Client: The target is imidazole glycerol phosphate synthase subunit HisH: MKVLLIDYGTSNINSIYNSLKKMKKIQIFINNFKIKKYDKIIFPGQGHIKSSMDFILNKENIFEYIKNTHILGICIGYHIFFNKSEEDIFSNCLGIFKENISLLTNNCCFNTYSPNIGWNNVEVIKNHKILSKIPGFFLQYFMHSYSSIFKKQNYVYAISKFNNKIFNSIIIEENKFLFQFHPEKGGYYGYQIIENFLKL

The starting nanobody, numbered sequentially, is: QVQLQESGGGLVQAGGSLRLSCVASGRTISDWIMVWFRQAPGKERKFVAAINGDYLSYAESVKGRFTISRDNAKNTVHLQMNSLKPEDTAVYYCHSVDPSSLDFYWGKGTQVTVSS

Predicted complex (target, then binder):
């Protein structure tokens, strides 16, 4: 199995790389765009939306991969598939999902500005085989200030809560499997999700 | 079916300017991702510039000299190339992506030659 791991240059890929290295019969390719076909492509988290978009649009064959390959998108790698992000003064993204990525943190006079960092609940609201052996309610590790706000949509598979806002923690549409949390840092259930994705 | 046609290439002296155009036919491309690539003889295609709504991106080698823009009324994307250098000599390709379907298209290219 050939797996393309995207390294934007501004992200820490070590955790996801080490998770993949533990899997059997997997060849990991970092930023190799000369191979015609991959079985899986991973857009990791951490970094800035503008530099991630600069990297993606720099590759002549990136859209062929995005269209034809199973995608694991983590955190910023989830946000890039949306319309615009409020991060970095309203950056345009790929526009595949028509919703925007919005700030979840509150700057009002009652609270200091605080991102969602640490273990938080994930509530599964729709079944999928990528969630096999995953309970309907479980903890995962989050590291973000922005997400897509929950609205009733067929592609929403799990939700989470922060600062009295409900956001989409798992989005699945066609070949795209998008996670606001970091499954590579999410212990047993995080690794199970990655294993389930690789077995698609 | 979408067709992309580049124009505005030619021979120019170093320090000169050219304006490339990419005209789309078949469908309106006003909301599409548009990218310019270039290919020098014997080399791989390289990114030049991209436009997606308000998002603009440029290769480091062209920042401050090239400007990408869009004219939705004419279904056209432009690349204004100023302070041209011999190393800018290439075939310039227009590339477009419909984000709703991920269908993508390439133009046939236009030659730019910058003499010293």
């Amino acid at each position: 199995m050939k797996v393309l791991l995207i390294d934007y240059g501004t992200s820490n890929i070590n955790s996801i790389y080490n998770s993949l290295k533990k899997m059997k019969k997997i060849q990991i390719f970092i930023n190799n765009f000369k191979i015609k076909k991959y079985d899986k492509i991973i857009f990791p988290g951490q970094g800035h939306i503008k530099s991630s978009m600069d990297f993606i649009l720099n590759k002549e064959n990136i859209f062929e991969y995005i269209k034809n390959t199973h995608i694991l998108g983590i955190c910023i790698g989830y946000h890039i598939f949306f319309n615009k992000s409020e991060e970095d003064i309203f950056s345009n993204c790929l526009g595949i999902f028509k919703e925007n990525i919005s700030l979840l943190t509150n700057n009002c006079c009652f609270n200091t500005y605080s991102p969602n960092i640490g273990w938080n609940n994930v509530e599964v609201i729709k079944n999928h085989k990528i969630l096999s052996k995953i309970p309907g309610f479980f903890l995962q590790y989050f590291m973000h200030s922005y997400s897509s706000i929950f609205k009733k949509q067929n592609y929403v598979y799990a939700i989470s809560k922060f600062n009295n806002k409900i956001f989409n923690s798992i989005i699945i549409e066609e070949n795209k499997f998008l996670f606001q949390f970091h499954p590579e840092k999410g212990g047993y259930y995080g690794y199970q999700i990655i294993e389930n994705f690789l077995k698609l | 079916q979408v067709q992309l046609q580049e124009s505005g290439g030619g021979l120019v002296q170093a320090g000169g300017s050219l304006r490339l155009s990419c005209v789309a036919s078949g469908r309106t491309i006003s909301d599409w991702i548009m990218v310019w690539f270039r290919q020098a003889p014997g080399k791989e295609r390289k990114f030049v510039a991209a436009i997606n709504g308000d998002y603009l991106s440029y290769a480091e080698s062209v920042k401050g000299r090239f400007t990408i823009s869009r004219d939705n009324a004419k279904n056209t994307v432009h690349l204004q190339m100023n302070s041209l250098k011999p190393e800018d000599t290439a075939v310039y390709y227009c590339h477009s992506v419909d984000p709703s379907s991920l269908d993508f298209y390439w133009g046939k290219g236009t030659q730019v030659t910058v003499s010293s």

Consultant: All structures and outcomes here are computed predictions, not measurements.

Client: In the binder's CDR2, Ser57 hydrogen-bonds to target Asp54. What does Ser57 to Leu do?

Consultant: Predicted binding is reduced, and no reliable pose emerges. Leucine cannot make that hydrogen bond and probably puts unwelcome bulk beside the charged aspartate.

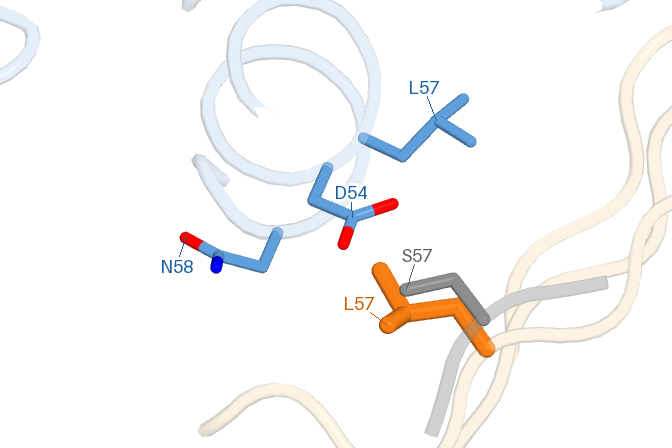
Ser57 to Leu near target Asp54, Leu57 and Asn58, with the old side chain gray, the new orange and target residues blue. Throughout, dashed lines are the polar contacts of just the one model drawn; the discussion ignores those that don't recur across predictions.

Client: Gly53, also in CDR2, just grazes target Asn92. What about Gly53 to Asn?

Consultant: This mutant has reduced predicted binding and an uncertain placement. The loop may need glycine's small size or backbone freedom.

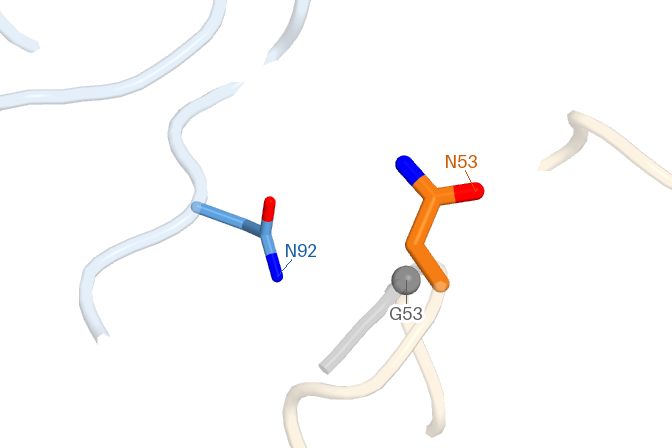
Gly53 to Asn beside target Asn92.

Client: Pro99 in CDR3 rests against target Gly95. And Pro99 to Asn?

Consultant: Again predicted binding is reduced, without a dependable pose. Proline's rigid ring may hold CDR3 in shape against that target loop.

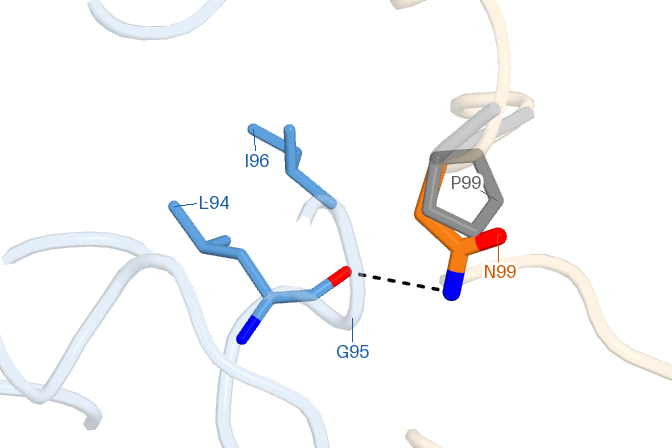
Pro99 to Asn near target Leu94, Gly95 and Ile96.

Client: Back at the glycine near target Asn92, how does Gly53 to Leu fare?

Consultant: Predicted binding is greatly reduced, and the pose is unresolved. Since polar and nonpolar replacements both lose, having a side chain at all may be the difficulty.

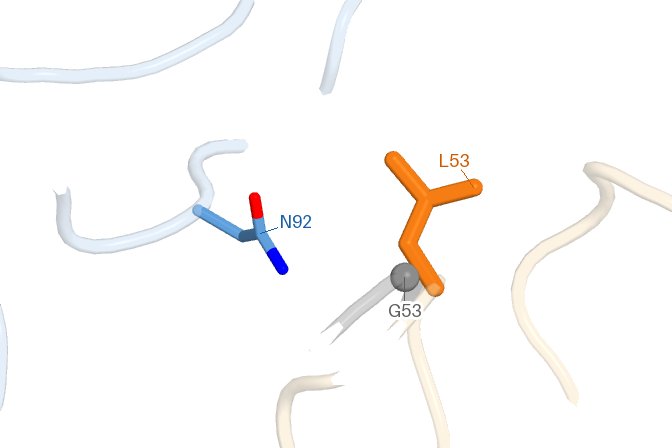
Gly53 to Leu beside target Asn92.

Client: Phe104 in CDR3 lies against target Glu64. What comes of Phe104 to Ile?

Consultant: Predicted binding is greatly improved. Isoleucine keeps the Glu64 contact and adds target Phe63, so a compact, branched side chain probably fits this helix better than a flat ring. This becomes the best design so far.

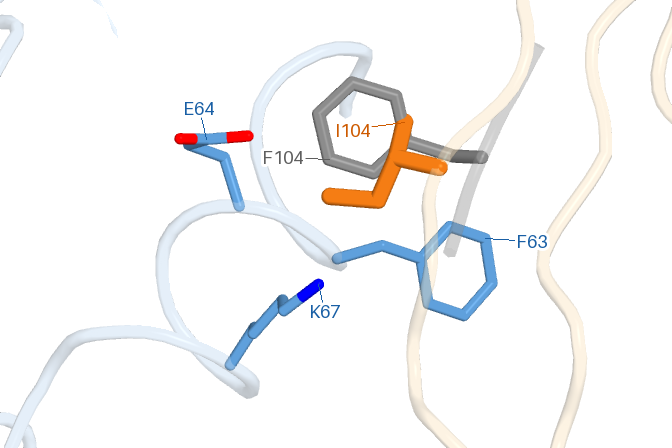
Phe104 to Ile with target Phe63, Glu64 and Lys67.

Client: Ile33 in CDR1 touches target Leu57, Phe63 and Leu94, while Ile104 touches Phe63 and Glu64. Suppose we combine Ile33 to Arg with Ile104 to Phe?

Consultant: The pair leaves predicted binding sharply reduced, with no trustworthy pose. It undoes the previous gain and brings a charge to a hydrophobic patch, although arginine's own share is unknown.

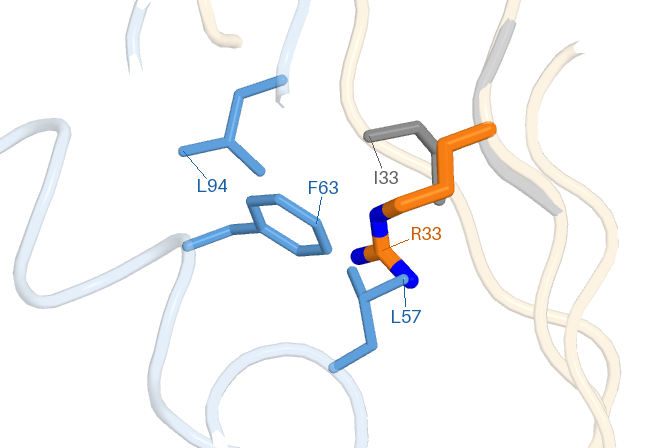
Ile33 to Arg, laid onto the earlier design's pose, with target Leu57, Phe63 and Leu94.

Client: Asn52 in CDR2 hydrogen-bonds to the backbone of target Cys93, and Val97 in CDR3 contacts target Phe63. What about Asn52 to Val with Val97 to Ala?

Consultant: Together they give much improved predicted binding, and both carry forward. Val52 trades the hydrogen bond for packing against target Leu57, and Ala97 still reaches Phe63. Binder Ile33 loses Leu57, while Phe37 gains target Asn58 and Pro99 gains target Ile96. Nonpolar contact at position 52 may help, but this mutant cannot separate the substitutions.

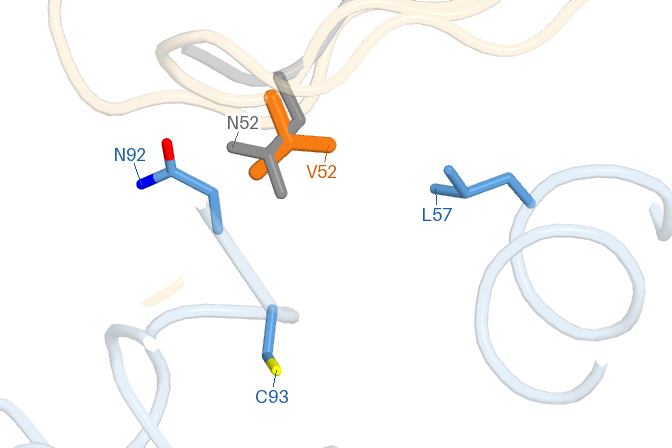
Asn52 to Val with target Leu57, Asn92 and Cys93.

Client: With Ala97 against target Phe63, what does the reversal, Ala97 to Val, do?

Consultant: Predicted binding is improved. Valine meets the same ring, probably filling the space more fully. This is now the best design so far, and it shows that the previous gain belongs to Val52.

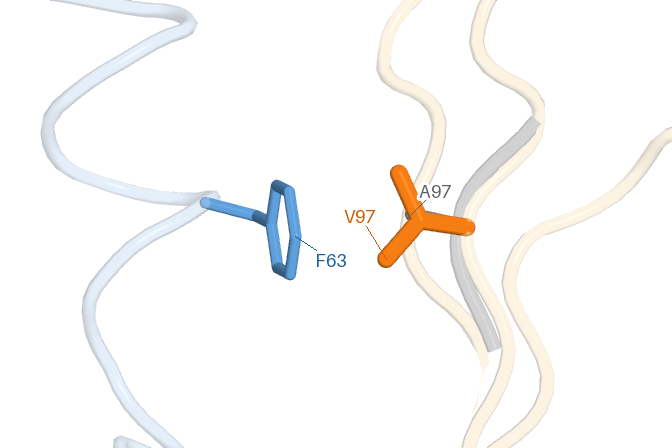
Ala97 to Val beside target Phe63.

Client: Val52 sits against target Leu57. And Val52 to Met?

Consultant: That leaves predicted binding greatly reduced. Methionine touches target Met53, Asn92 and Cys93 but gives up Leu57. A short side chain apparently suits this spot better than one reaching more neighbors.

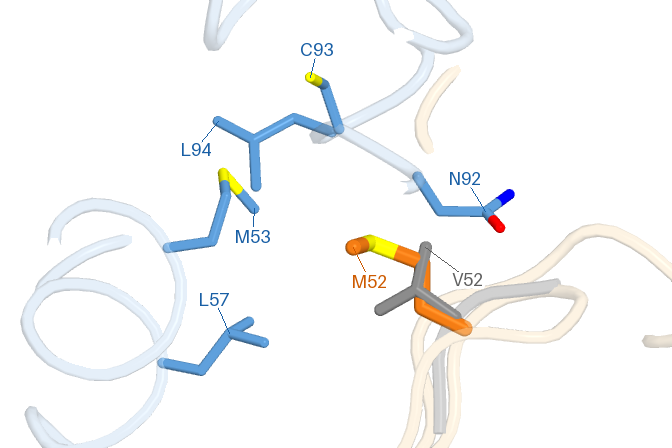
Val52 to Met among target Met53, Leu57, Asn92, Cys93 and Leu94.

Client: Ile33 now contacts target Phe63 and Leu94, and binder Asp54 has a backbone hydrogen bond with target Asn92. How about Ile33 to Phe plus Asp54 to Val?

Consultant: Predicted binding is heavily reduced, and the binder has no settled placement. The ring might crowd the hydrophobic patch, or valine might distort CDR2; either could be responsible.

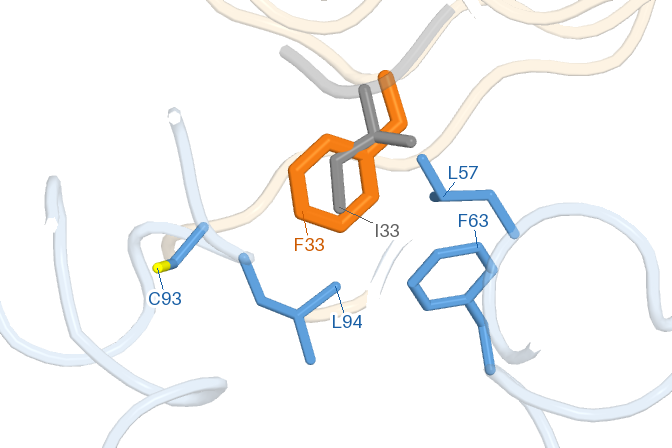
Ile33 to Phe with target Leu57, Phe63, Cys93 and Leu94.

Client: Returning to the serine that hydrogen-bonds to target Asp54, what does Ser57 to Lys give?

Consultant: Reduced predicted binding. Lysine forms a salt bridge with that aspartate, but binder Val52 loses target Leu57, and binder Tyr55 swaps its hydrogen bond to the target backbone from Lys50 to Asp54. The longer side chain seems to unsettle CDR2.

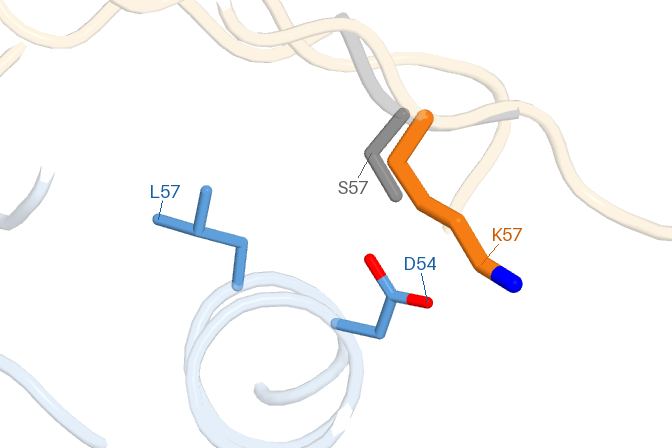
Ser57 to Lys with target Asp54 and Leu57.

Client: In CDR3, Pro99 touches target Gly95 and Ile96, and Leu102 touches target Ile66, Lys67 and Ile96. What of Pro99 to Tyr with Leu102 to Arg?

Consultant: Predicted binding is markedly reduced. Tyrosine contacts Phe63 and Ile96, leaving Gly95. Arginine hydrogen-bonds with Lys67 and forms a salt bridge with target Glu174, but abandons both isoleucines. Lost hydrophobic packing or a reshaped loop could explain it, and neither substitution is isolated.

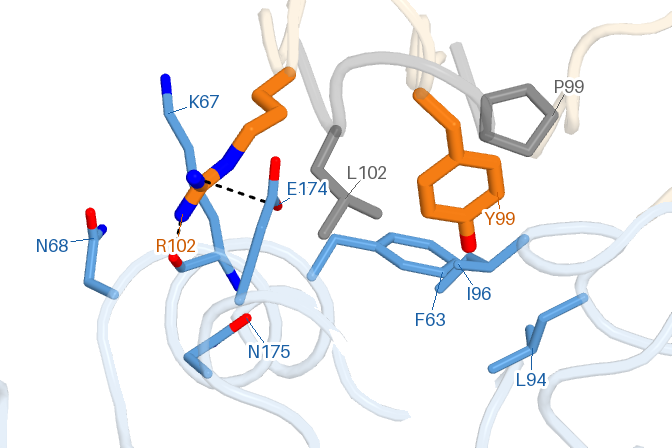
Pro99 to Tyr and Leu102 to Arg near target Phe63, Lys67, Ile96 and Glu174.

Client: Asp103 in CDR3 forms a salt bridge with target Lys67. And Asp103 to Glu?

Consultant: Predicted binding is essentially unchanged. Glutamate only brushes the lysine, suggesting that this salt bridge contributes little. Asp103 stays.

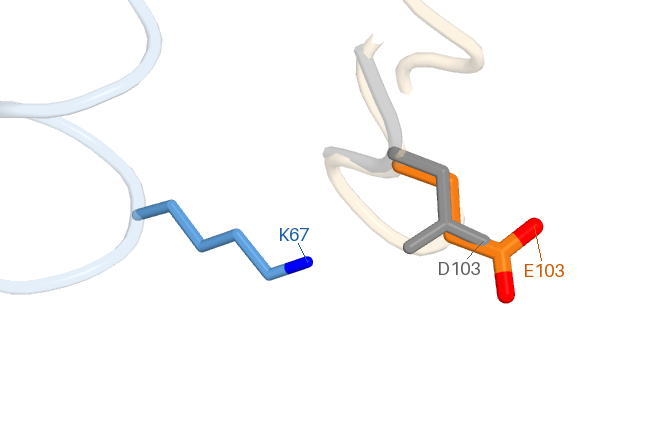
Asp103 to Glu beside target Lys67.

Client: Val52 contacts target Leu57, and Ser57 bonds to target Asp54. What happens with Val52 to Tyr and Ser57 to Asn?

Consultant: This mutant's predicted binding is greatly reduced. Tyrosine turns to target Leu94, packing there and hydrogen-bonding to its backbone, while asparagine touches Asp54 without a hydrogen bond. Binder Ile33 loses Leu94, Ala50 loses Leu57, and Tyr55 loses its bond to Lys50. Added bulk probably displaces CDR2, though either substitution could contribute.

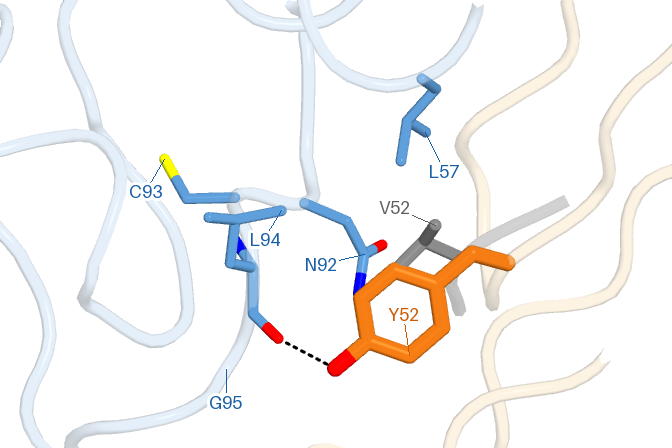
Val52 to Tyr with target Leu57, Asn92, Cys93, Leu94 and Gly95.

Client: For the proline against target Gly95 and Ile96, what about Pro99 to Phe?

Consultant: Predicted binding is strongly reduced. The ring lies against Leu94 and Gly95 and loses Ile96, perhaps because it is too large for proline's place.

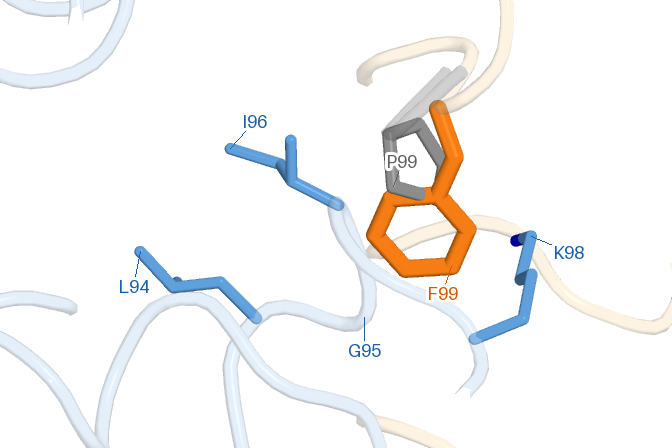
Pro99 to Phe near target Leu94, Gly95, Ile96 and Lys98.

Client: And Pro99 to Leu, facing those same residues?

Consultant: Here too predicted binding is reduced, though less severely. Leucine keeps Gly95 and Ile96, and binder Val52 gains target Leu94, but binder Leu102 loses target Ile66. This fits the idea that proline positions the rest of CDR3.

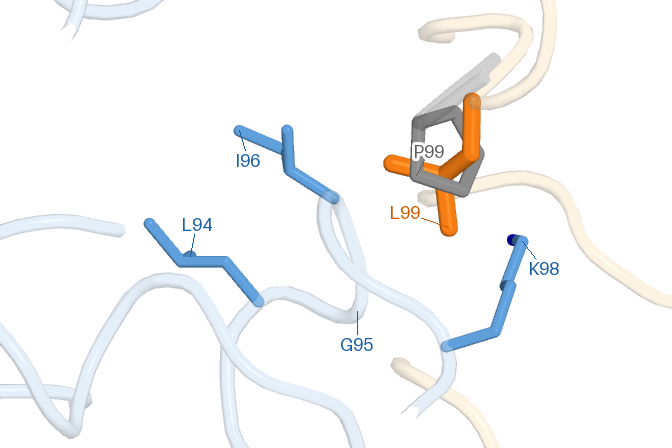
Pro99 to Leu near target Leu94, Gly95, Ile96 and Lys98.

Client: In CDR1, Ile33 contacts target Phe63 and Leu94, and Val35 only skims target Leu57. What about Ile33 to Ala with Val35 to His?

Consultant: Predicted binding is greatly reduced, and no credible pose remains. Alanine may leave a gap, and histidine may crowd the hydrophobic patch, but their effects cannot be separated.

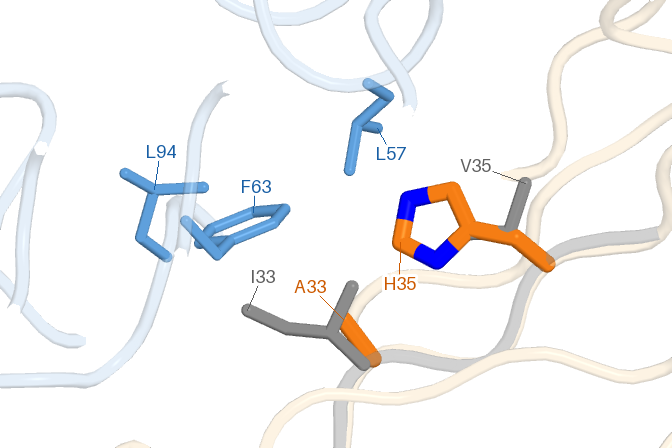
Ile33 to Ala and Val35 to His, laid onto the earlier design's pose, with target Leu57, Phe63 and Leu94.

Client: Which design is best overall?

Consultant: The one carrying Asn52 to Val and Phe104 to Ile, with a confidently modelled interface and predicted binding greatly improved over the start: QVQLQESGGGLVQAGGSLRLSCVASGRTISDWIMVWFRQAPGKERKFVAAIVGDYLSYAESVKGRFTISRDNAKNTVHLQMNSLKPEDTAVYYCHSVDPSSLDIYWGKGTQVTVSS

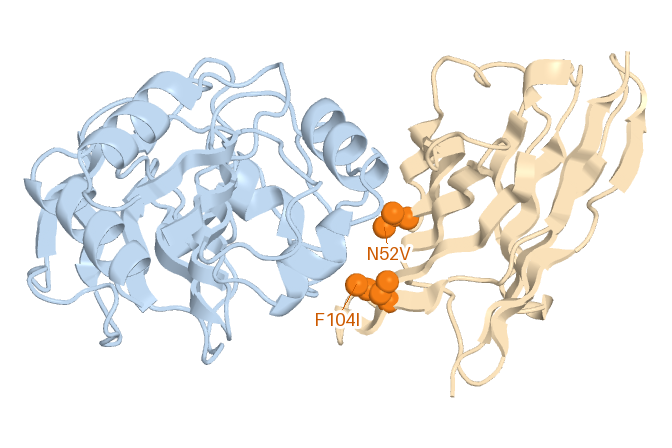
The final complex, with the target pale blue, the binder pale orange and the side chains that differ from the start as orange spheres.

Client: So what does this target want from a binder?

Consultant: The predictions favor compact hydrophobic side chains around target Leu57, Phe63 and Leu94: valine at binder positions 52 and 97, and isoleucine at 104. Ile33 and Leu102 also supply nonpolar packing, though neither is changed alone. Gly53 and Pro99 appear to preserve loop shape, and small, polar Ser57 suits target Asp54. Position 103 accepts either acidic residue. Binder Tyr55 and framework residues Phe37, Arg45, Phe47 and Trp106 make further contacts but are untested.

The predictions argue against long or bulky side chains at 52 and 57, aromatic rings at 99 and 104, and replacing Gly53 or Pro99. They also disfavor gaining a salt bridge at the expense of close hydrophobic packing.